The binder covered a patch of ribosome hibernation promoting factor where strands bearing aromatic and aliphatic side chains meet loops rich in charged ones. It was a three-helix minibinder of 63 residues.

Target: MKLNISGKNFTVTKALKDYAEKKLGKLERFFDSEVEAQVTLSVEKNRHIVEVTMPINGMLLRGETETYDMYSSIDAVVDKLEKQIEKYKTKTARNIKKKSFDYSGNGKKASNENEPRIVRIKKFALKPMDLEEAVMQMDLLGHDFFVFSNAETDEVNVVYKRRDGNYGLIEPELL

Starting binder: SRPLRIFRSVMRALKADPELQDKGEEAQIAVYRYFVAENEDMSEEEERELLRQMIEIYEEIRQ

Here is the predicted structure of the unmutated complex.
């Protein structure tokens, strides 16, 4: 696992770096290939913030925690990421089938015959959709934020779930 | 770049709305996924660079 650890307004000690590498390094066991993580440590008014972002096979896993102690924040972000990894693996298994999961097995030679492989890494362009379709897609995916190309405007929009159960719209290209 | 301009605009919208101030993590994931999917020819190196730049914007705007 490759960890890019940085401090924001905060000097990362060797002890903290070693602790973060030890704790976050345990996440590597969930993946068949080398993973990279960006780690940002910061302190704001006694809030000890840890942010971790891991790009995996065109997907993004992210955890952010804050506590009153940096070591505790690292422990908490590891727990949060483990939960997200389990959720991601369940969703991926449903979408990719078992053969695609073996594809990430780091070049195992047992599958090098003329067996056809379904390659998960090929990405298709997303179709423009209207707002109603975007809301439906967000709900189907179980997401709280959904970015799409609006078929009526040809601009990128964002729909999101509000706490009251309604939906909101962000139109970032209007500026 | 368009992905970064859009992400910056999204983050500013989140910061301006008290209901959305804790949604930065979800917005980063959603925007990243969209542009990685839209650009079928983006290499792994380009994906990591996009993420790095989005993290810089995320940190800049939270201040």
């Amino acid at each position: 696992m490759k960890l890019n650890i940085s401090g924001k307004n905060f000097t990362v000690t060797k002890a903290l770096k070693d602790y973060a590498e030890k704790k976050l390094g345990k996440l590597e066991r969930f993946f068949d290939s080398e993973v990279e993580a960006q780690v940002t440590l910061s302190v704001e008014k006694n809030r000890h913030i840890v942010e971790v972002t891991m790009p995996i096979n065109g997907m993004l896993l992210r955890g952010e925690t804050e506590t009153y102690d940096m070591y505790s924040s690292i422990d908490a972000v590891v727990d949060k990421l483990e939960k997200q990894i389990e959720k991601y693996k369940t969703k991926t298994a449903r979408n990719i089938k078992k053969k695609s999961f073996d594809y990430s097995g780091n070049g195992k030679k047992a599958s090098n015959e003329n067996e056809p492989r379904i390659v998960r890494i090929k990405k298709f362009a997303l179709k423009p959709m209207d707002l109603e379709e975007a809301v439906m897609q967000m709900d189907l995916l179980g997401h709280d934020f959904f970015v799409f190309s609006n078929a009526e405007t040809d601009e990128v929009n964002v729909v999101y779930k509000r706490r009251d159960g309604n939906y909101g719209l962000i139109e970032p290209e209007l500026l | 770049s368009r992905p970064l301009r859009i992400f910056r605009s999204v983050m500013r919208a989140l910061k301006a709305d008290p209901e959305l101030q804790d949604k930065g993590e979800e917005a980063q994931i959603a925007v990243y996924r969209y542009f990685v999917a839209e650009n079928e020819d983006m290499s792994e190196e380009e994906e990591r660079e996009l993420l790095r730049q989005m993290i810089e914007i995320y940190e800049e705007i939270r201040q």

At the outset, helix 1 lay against the target's Val156, Ile170 and Pro172, helix 2 crossed Phe145 and Leu126, and helix 3 reached Thr53 and Leu60. All structures here were modeled, and every verdict on binding was computed from them rather than measured. Each trial mutated the best design so far and was compared with it; mutations were carried forward only where stated.

## Trial 1: E26R + R33M + E59T

The binder's Glu26 and Glu59 sat near like charges, the target's Asp144 and Glu51. Its Arg33 touched target Met59 and hydrogen-bonded to His143, close to the positive Lys91. The mutations were predicted to be very harmful. No reliable pose emerged to show why.

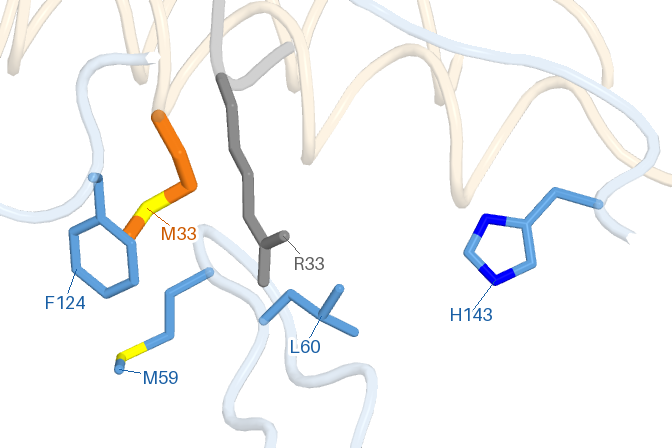
R33M near target Met59, Leu60, Phe124 and His143, with the old side chain gray, the new one orange and target residues blue. In every panel, a dashed line is a polar contact in that particular model; the text follows the consensus of the predictions, so the two can differ.

## Trial 2: R2W + R33K + R48F

Binder Arg2 and Arg48 formed salt bridges with target Glu173 and Glu36, while Arg33 bonded to His143. Predicted affinity fell. The placement was uncertain, but aromatic rings cannot replace salt bridges, which may have mattered.

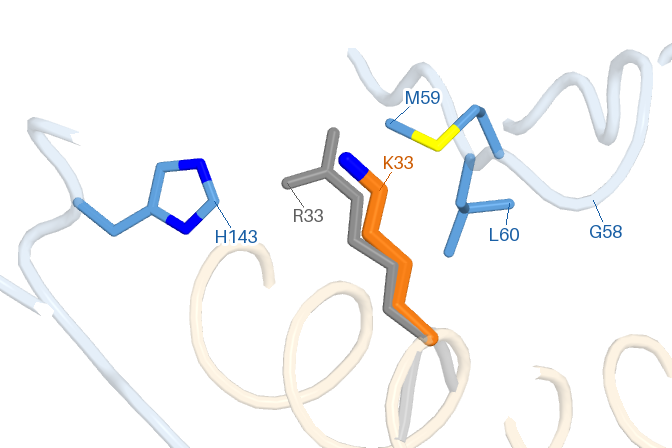
R33K, overlaid on the earlier pose, near target Met59, Leu60 and His143.

## Trial 3: L14M + Y34H

In helix 1, Leu14 touched target Phe145; in helix 2, Tyr34 lay against Leu126, Val147, Phe148 and Val156. The pair was computed to be unfavorable. Met14 kept its contact, and His34 hydrogen-bonded to target Ser149 but left Leu126 and Val156. A smaller, more polar ring probably suited this hydrophobic patch less well.

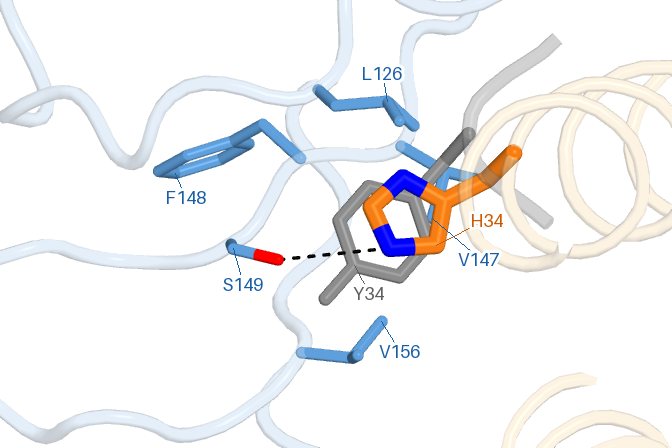
Y34H among target Leu126, Val147, Phe148, Ser149 and Val156.

## Trial 4: E25F + R33E

Binder Glu25 touched target Arg62 but lay near the acidic Glu64, and Arg33 still sat near Lys91. The mutations were predicted to strengthen binding and were kept. Phe25 rested on the target's Arg62 and Glu64, while Glu33 touched Met59 and bonded to the Leu60 backbone. Relief of charge repulsion at either position could explain the gain.

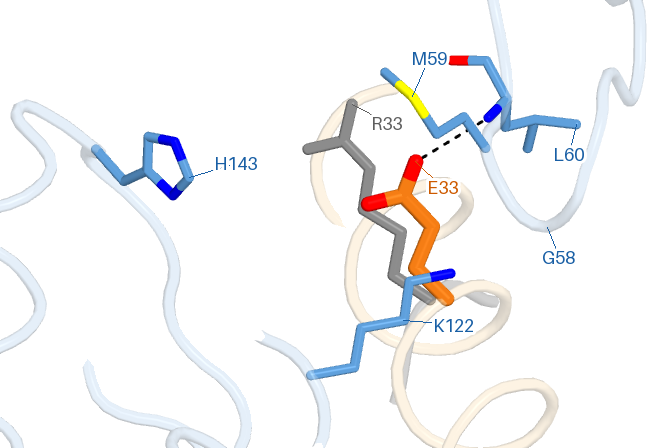
R33E near target Met59, Leu60, Lys122 and His143.

## Trial 5: F25N + A27V + V31L

Along helix 2, Phe25 touched target Arg62 and Glu64, Ala27 touched Phe145, and Val31 grazed Val147. Predicted affinity rose, and this became the best design so far. The binder shifted: Asn25 had no lasting contact, Val27 stayed on Phe145, and Leu31 settled against Val147. Larger aliphatic side chains plausibly fitted the strands more closely. In this pose, binder Glu26 and Glu33 formed salt bridges with target Lys123 and Arg120, respectively.

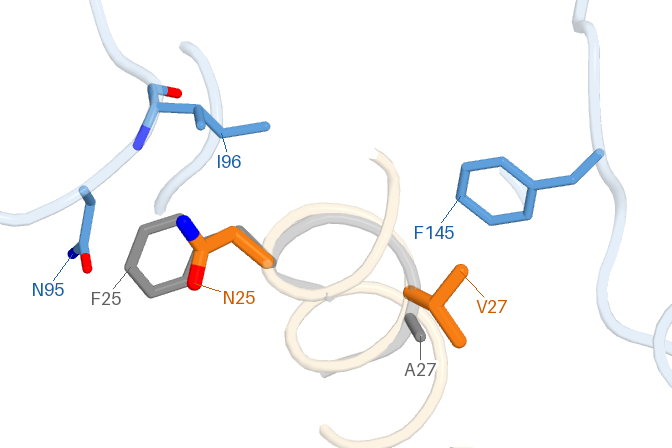
F25N + A27V near target Asn95, Ile96 and Phe145, with the old binder overlaid on the new pose.

## Trial 6: N25Q + E33Y

Binder Asn25 lacked a stable partner, whereas Glu33 paired with target Arg120 and touched Phe124. The change was predicted to be harmful. In a shifted pose, Gln25 bonded to target Thr40 and Thr53, and Tyr33 spread over Gly58, Met59, Leu60 and Phe124. The added contacts apparently did not repay the lost salt bridge.

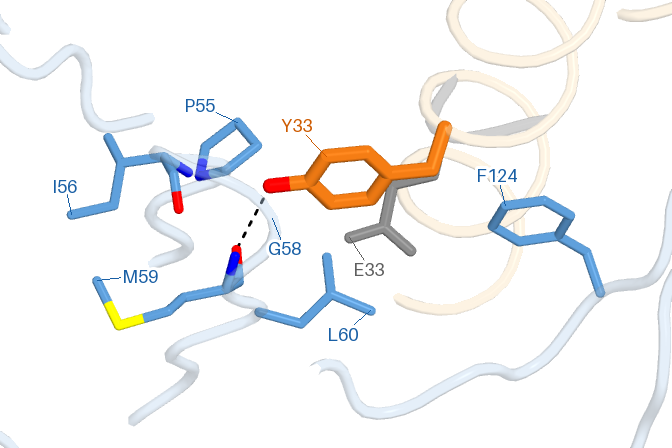
E33Y near target Gly58, Met59, Leu60 and Phe124, shown in the new pose.

## Trial 7: I6T + E38D + E40D

Binder Ile6 nestled against target Val156, Pro172 and Leu174; Glu38 brushed Leu126, and Glu40 had no regular contact. Predicted affinity fell sharply. Thr6 lost Leu174, the aspartates gained nothing, and the binder moved, breaking its bridges to Lys123 and Arg120. Polar threonine probably fitted the nonpolar site poorly.

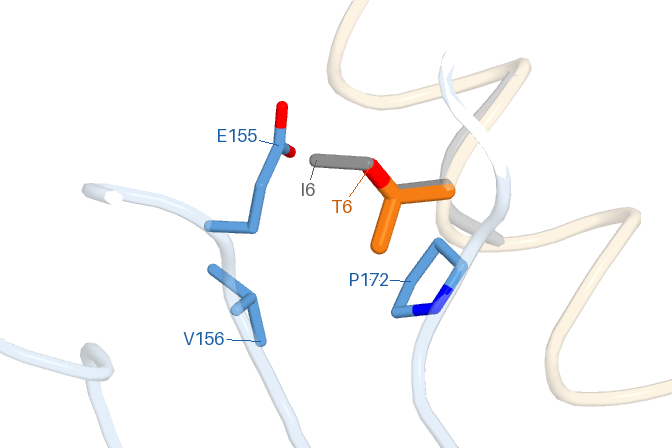
I6T near target Glu155, Val156 and Pro172, shown in the new pose.

## Trial 8: E33R + E47R

Binder Glu33 paired with target Arg120, while Glu47 in helix 3 had no stable partner. The reversals were computed to be strongly unfavorable. As the pose shifted, Arg33 only grazed target Tyr88 and Arg47 met Gly58. A positive charge was likely unwelcome beside Arg120.

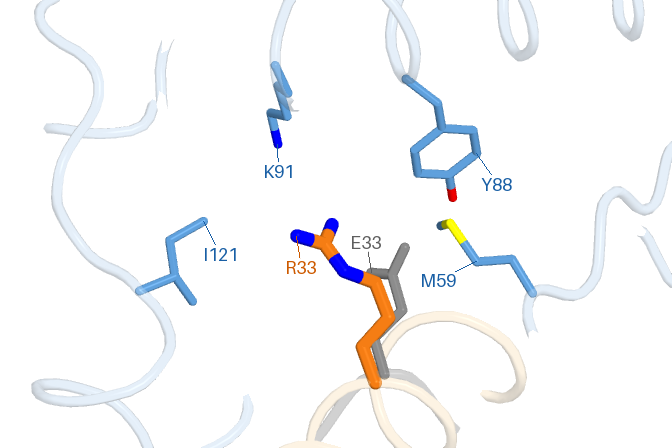
E33R near target Met59, Tyr88, Lys91 and Ile121, shown in the new pose.

## Trial 9: E26Q + V36T

Binder Glu26 paired with target Lys123 and touched Phe145; Val36 made no lasting contact. The mutations were predicted to weaken binding. Thr36 stayed free, and Gln26 kept Phe145 without the salt bridge. The binder moved and lost its Arg120 bridge too, suggesting that the charge at 26 helped position helix 2.

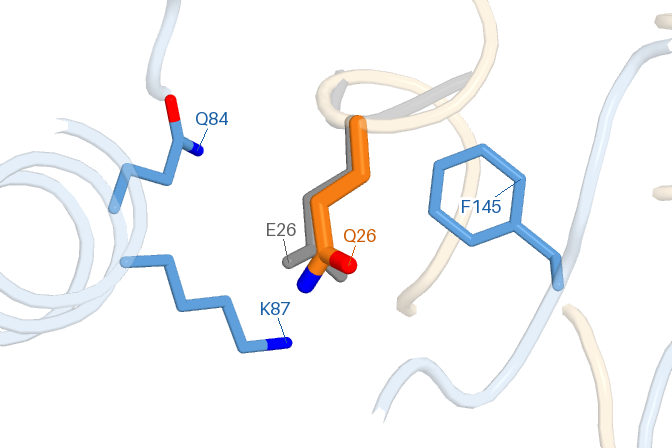
E26Q near target Gln84, Lys87 and Phe145, shown in the new pose.

## Trial 10: V10L + A30Y

Binder Val10 sat on target Val158, Ile170 and Pro172, and Ala30 on Phe145. The pair was predicted to be very harmful. Leu10 traded Val158 for Glu171, Tyr30 additionally reached Val147, and the bridges to Lys123 and Arg120 broke. Extra bulk may have pushed the binder out of place.

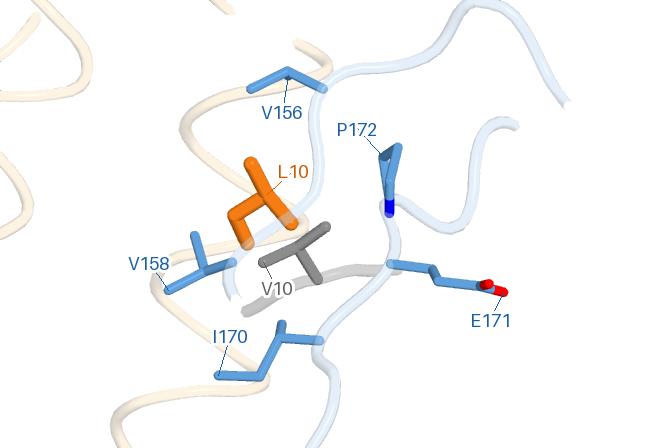
V10L among target Val156, Val158, Ile170, Glu171 and Pro172.

## Trial 11: Q21T + V27A

Gln21, in a binder loop, had no regular contact, while Val27 rested on target Phe145. Predicted affinity fell. Thr21 remained free and Ala27 still touched Phe145, but the pose changed and binder Asp17 lost target Tyr160 and Arg162. Valine may have supported the helix better.

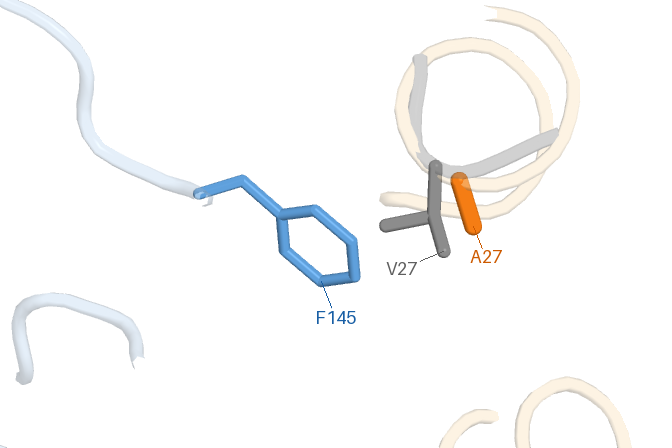
V27A beside target Phe145, shown in the new pose.

## Trial 12: A13K + R48N

Binder Ala13 touched target Ile170, and Arg48 no longer had a stable partner. The mutations were predicted to be helpful and were carried forward. Lys13 kept Ile170, bonded to the Glu171 backbone and formed a salt bridge with Glu173, although a shift drew binder Val10 off Val158 and Pro172. Asn48 stayed free, so lysine, with its nonpolar stem and charged tip, was the likelier contributor.

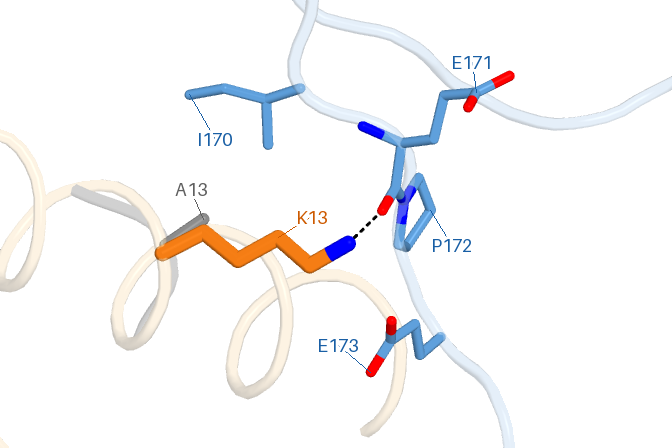
A13K beside target Ile170, Glu171, Pro172 and Glu173, shown in the new pose.

## Trial 13: A30I + E33M + E38L

In helix 2, Ala30 touched target Phe145, Glu33 engaged Arg120 and Phe124, and Glu38 brushed Leu126. The set was predicted to weaken binding greatly. No trustworthy pose was found, leaving crowding at 30 and lost charge at 33 as conjectures.

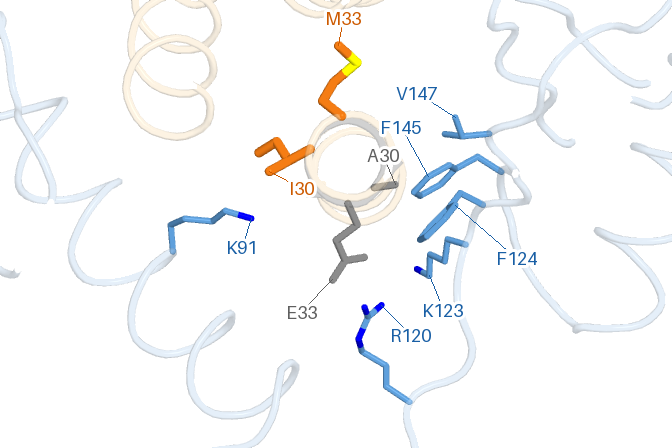
E33M + A30I, overlaid on the earlier pose, near target Arg120, Phe124, Phe145 and Val147.

## Trial 14: E33D + Y34V

Binder Glu33 paired with target Arg120, and Tyr34 spanned Phe124, Ala125, Leu126, Val147, Phe148 and Val156. Predicted affinity fell steeply. In the altered pose, Asp33 had no lasting contact and Val34 kept only Leu126 and Val147. Both were probably too short, even though aspartate preserved the charge.

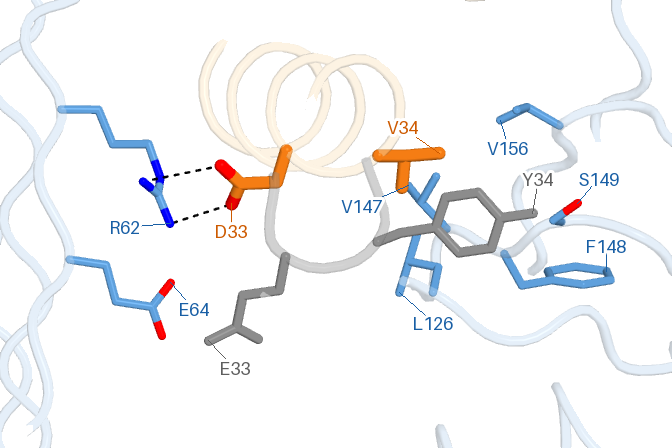
Y34V + E33D with target Leu126, Val147, Phe148 and Val156.

## Trial 15: K23R + E47Q

Binder Lys23 formed a salt bridge with target Asp144; Glu47 had no regular partner. The pair was computed to be unfavorable. The binder moved, Gln47 stayed free, and Arg23 only skimmed Asp144. Arginine's broader tip perhaps suited this pairing less well.

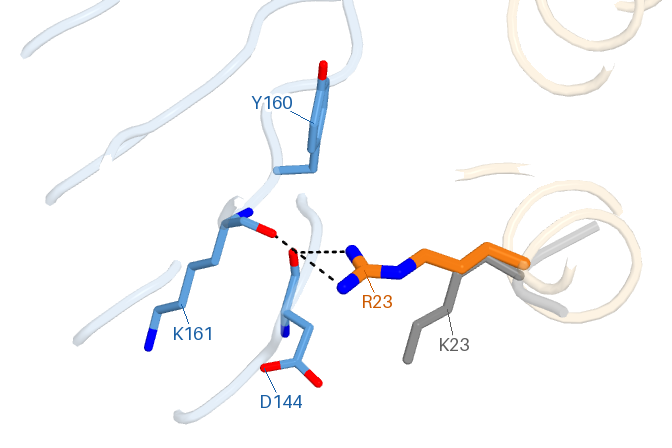
K23R near target Asp144, Tyr160 and Lys161, shown in the new pose.

## Trial 16: R5A + Y58R

Binder Arg5 grazed target Leu174, and Tyr58 in helix 3 made no stable contact. The mutations were predicted to be very harmful. Neither new residue gained a partner, yet the binder shifted and lost its links to target Tyr160, Lys123 and Arg120. The local contacts did not explain this.

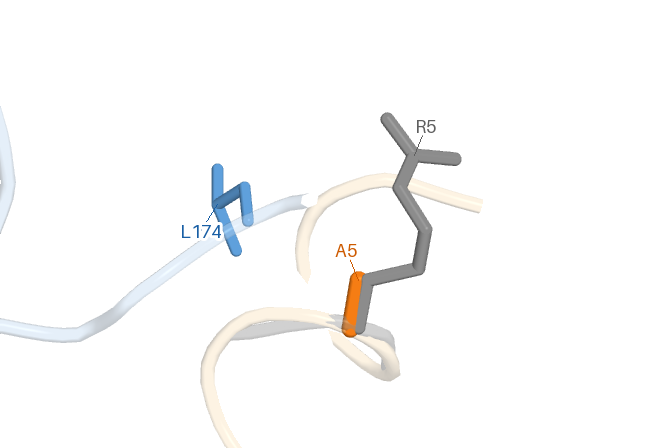
R5A near target Leu174, shown in the new pose.

## Trial 17: E44Q + Y58R

Neither Glu44 nor Tyr58, both in helix 3, consistently touched the target. Predicted affinity fell. Their replacements stayed free, but a shift broke bonds to target Glu171, Tyr160 and Lys123. Tyr58 may have supported the binder's fold, though it was never mutated alone.

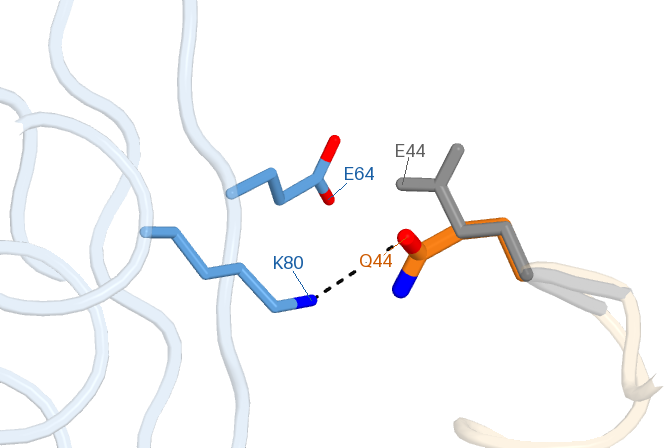
E44Q with target Glu64 and Lys80, shown in the new pose.

## Trial 18: V27L + A37S + E56D

Binder Val27 touched target Phe145, Ala37 lay against Phe124 and Leu126, and Glu56 had no lasting contact. The set was computed to be strongly unfavorable. With no dependable pose, the cause remained unclear, though serine's hydroxyl may have suited those nonpolar neighbors poorly.

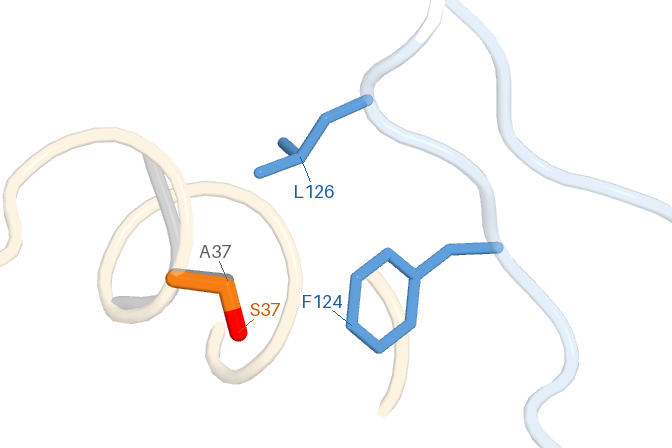
A37S, overlaid on the earlier pose, near target Phe124 and Leu126.

## What the target wanted

The best design overall came from trial 12 and carried A13K + E25N + A27V + V31L + R33E + R48N. Its interface was modeled with confidence, and its predicted binding was far stronger than that of the starting binder.

Final binder: SRPLRIFRSVMRKLKADPELQDKGNEVQIALYEYFVAENEDMSEEEENELLRQMIEIYEEIRQ

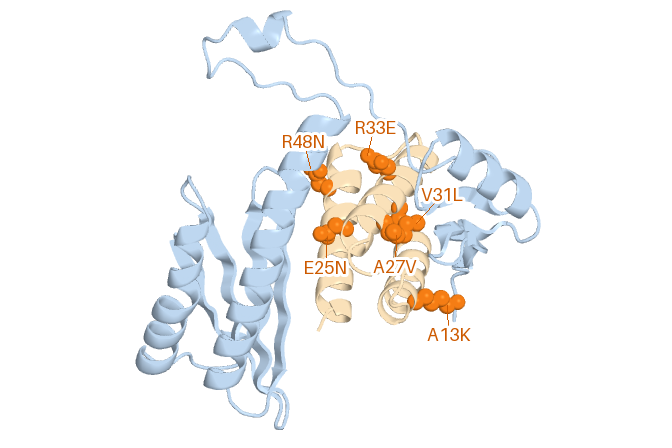
The final complex, with the target pale blue, the binder pale orange and side chains that differ from the start as orange spheres.

The predictions favored a hydrophobic center carried by helices 1 and 2. The binder's large aromatic Tyr34 spanned the patch from target Phe124 to Val156. Its Val27 and small Ala30 covered Phe145, Leu31 met Val147, and Ala37 fitted against Phe124 and Leu126. Aliphatic Ile6 and Val10 covered the target around Pro172 and Ile170.

Around that center, they favored complementary charges of suitable reach: binder Glu33, Glu26 and Glu19 for target Arg120, Lys123 and Arg162, and binder Lys13 and Lys23 for target Glu173 and Asp144.

They disfavored designs with a smaller residue at 34, more bulk at 10 or 30, polar groups at 6 or 37, or altered salt-bridge partners, even similar ones. Changes in helix 3, away from the final interface, could not be assumed harmless either. Because mutations always came in groups, each single-position preference remained an inference.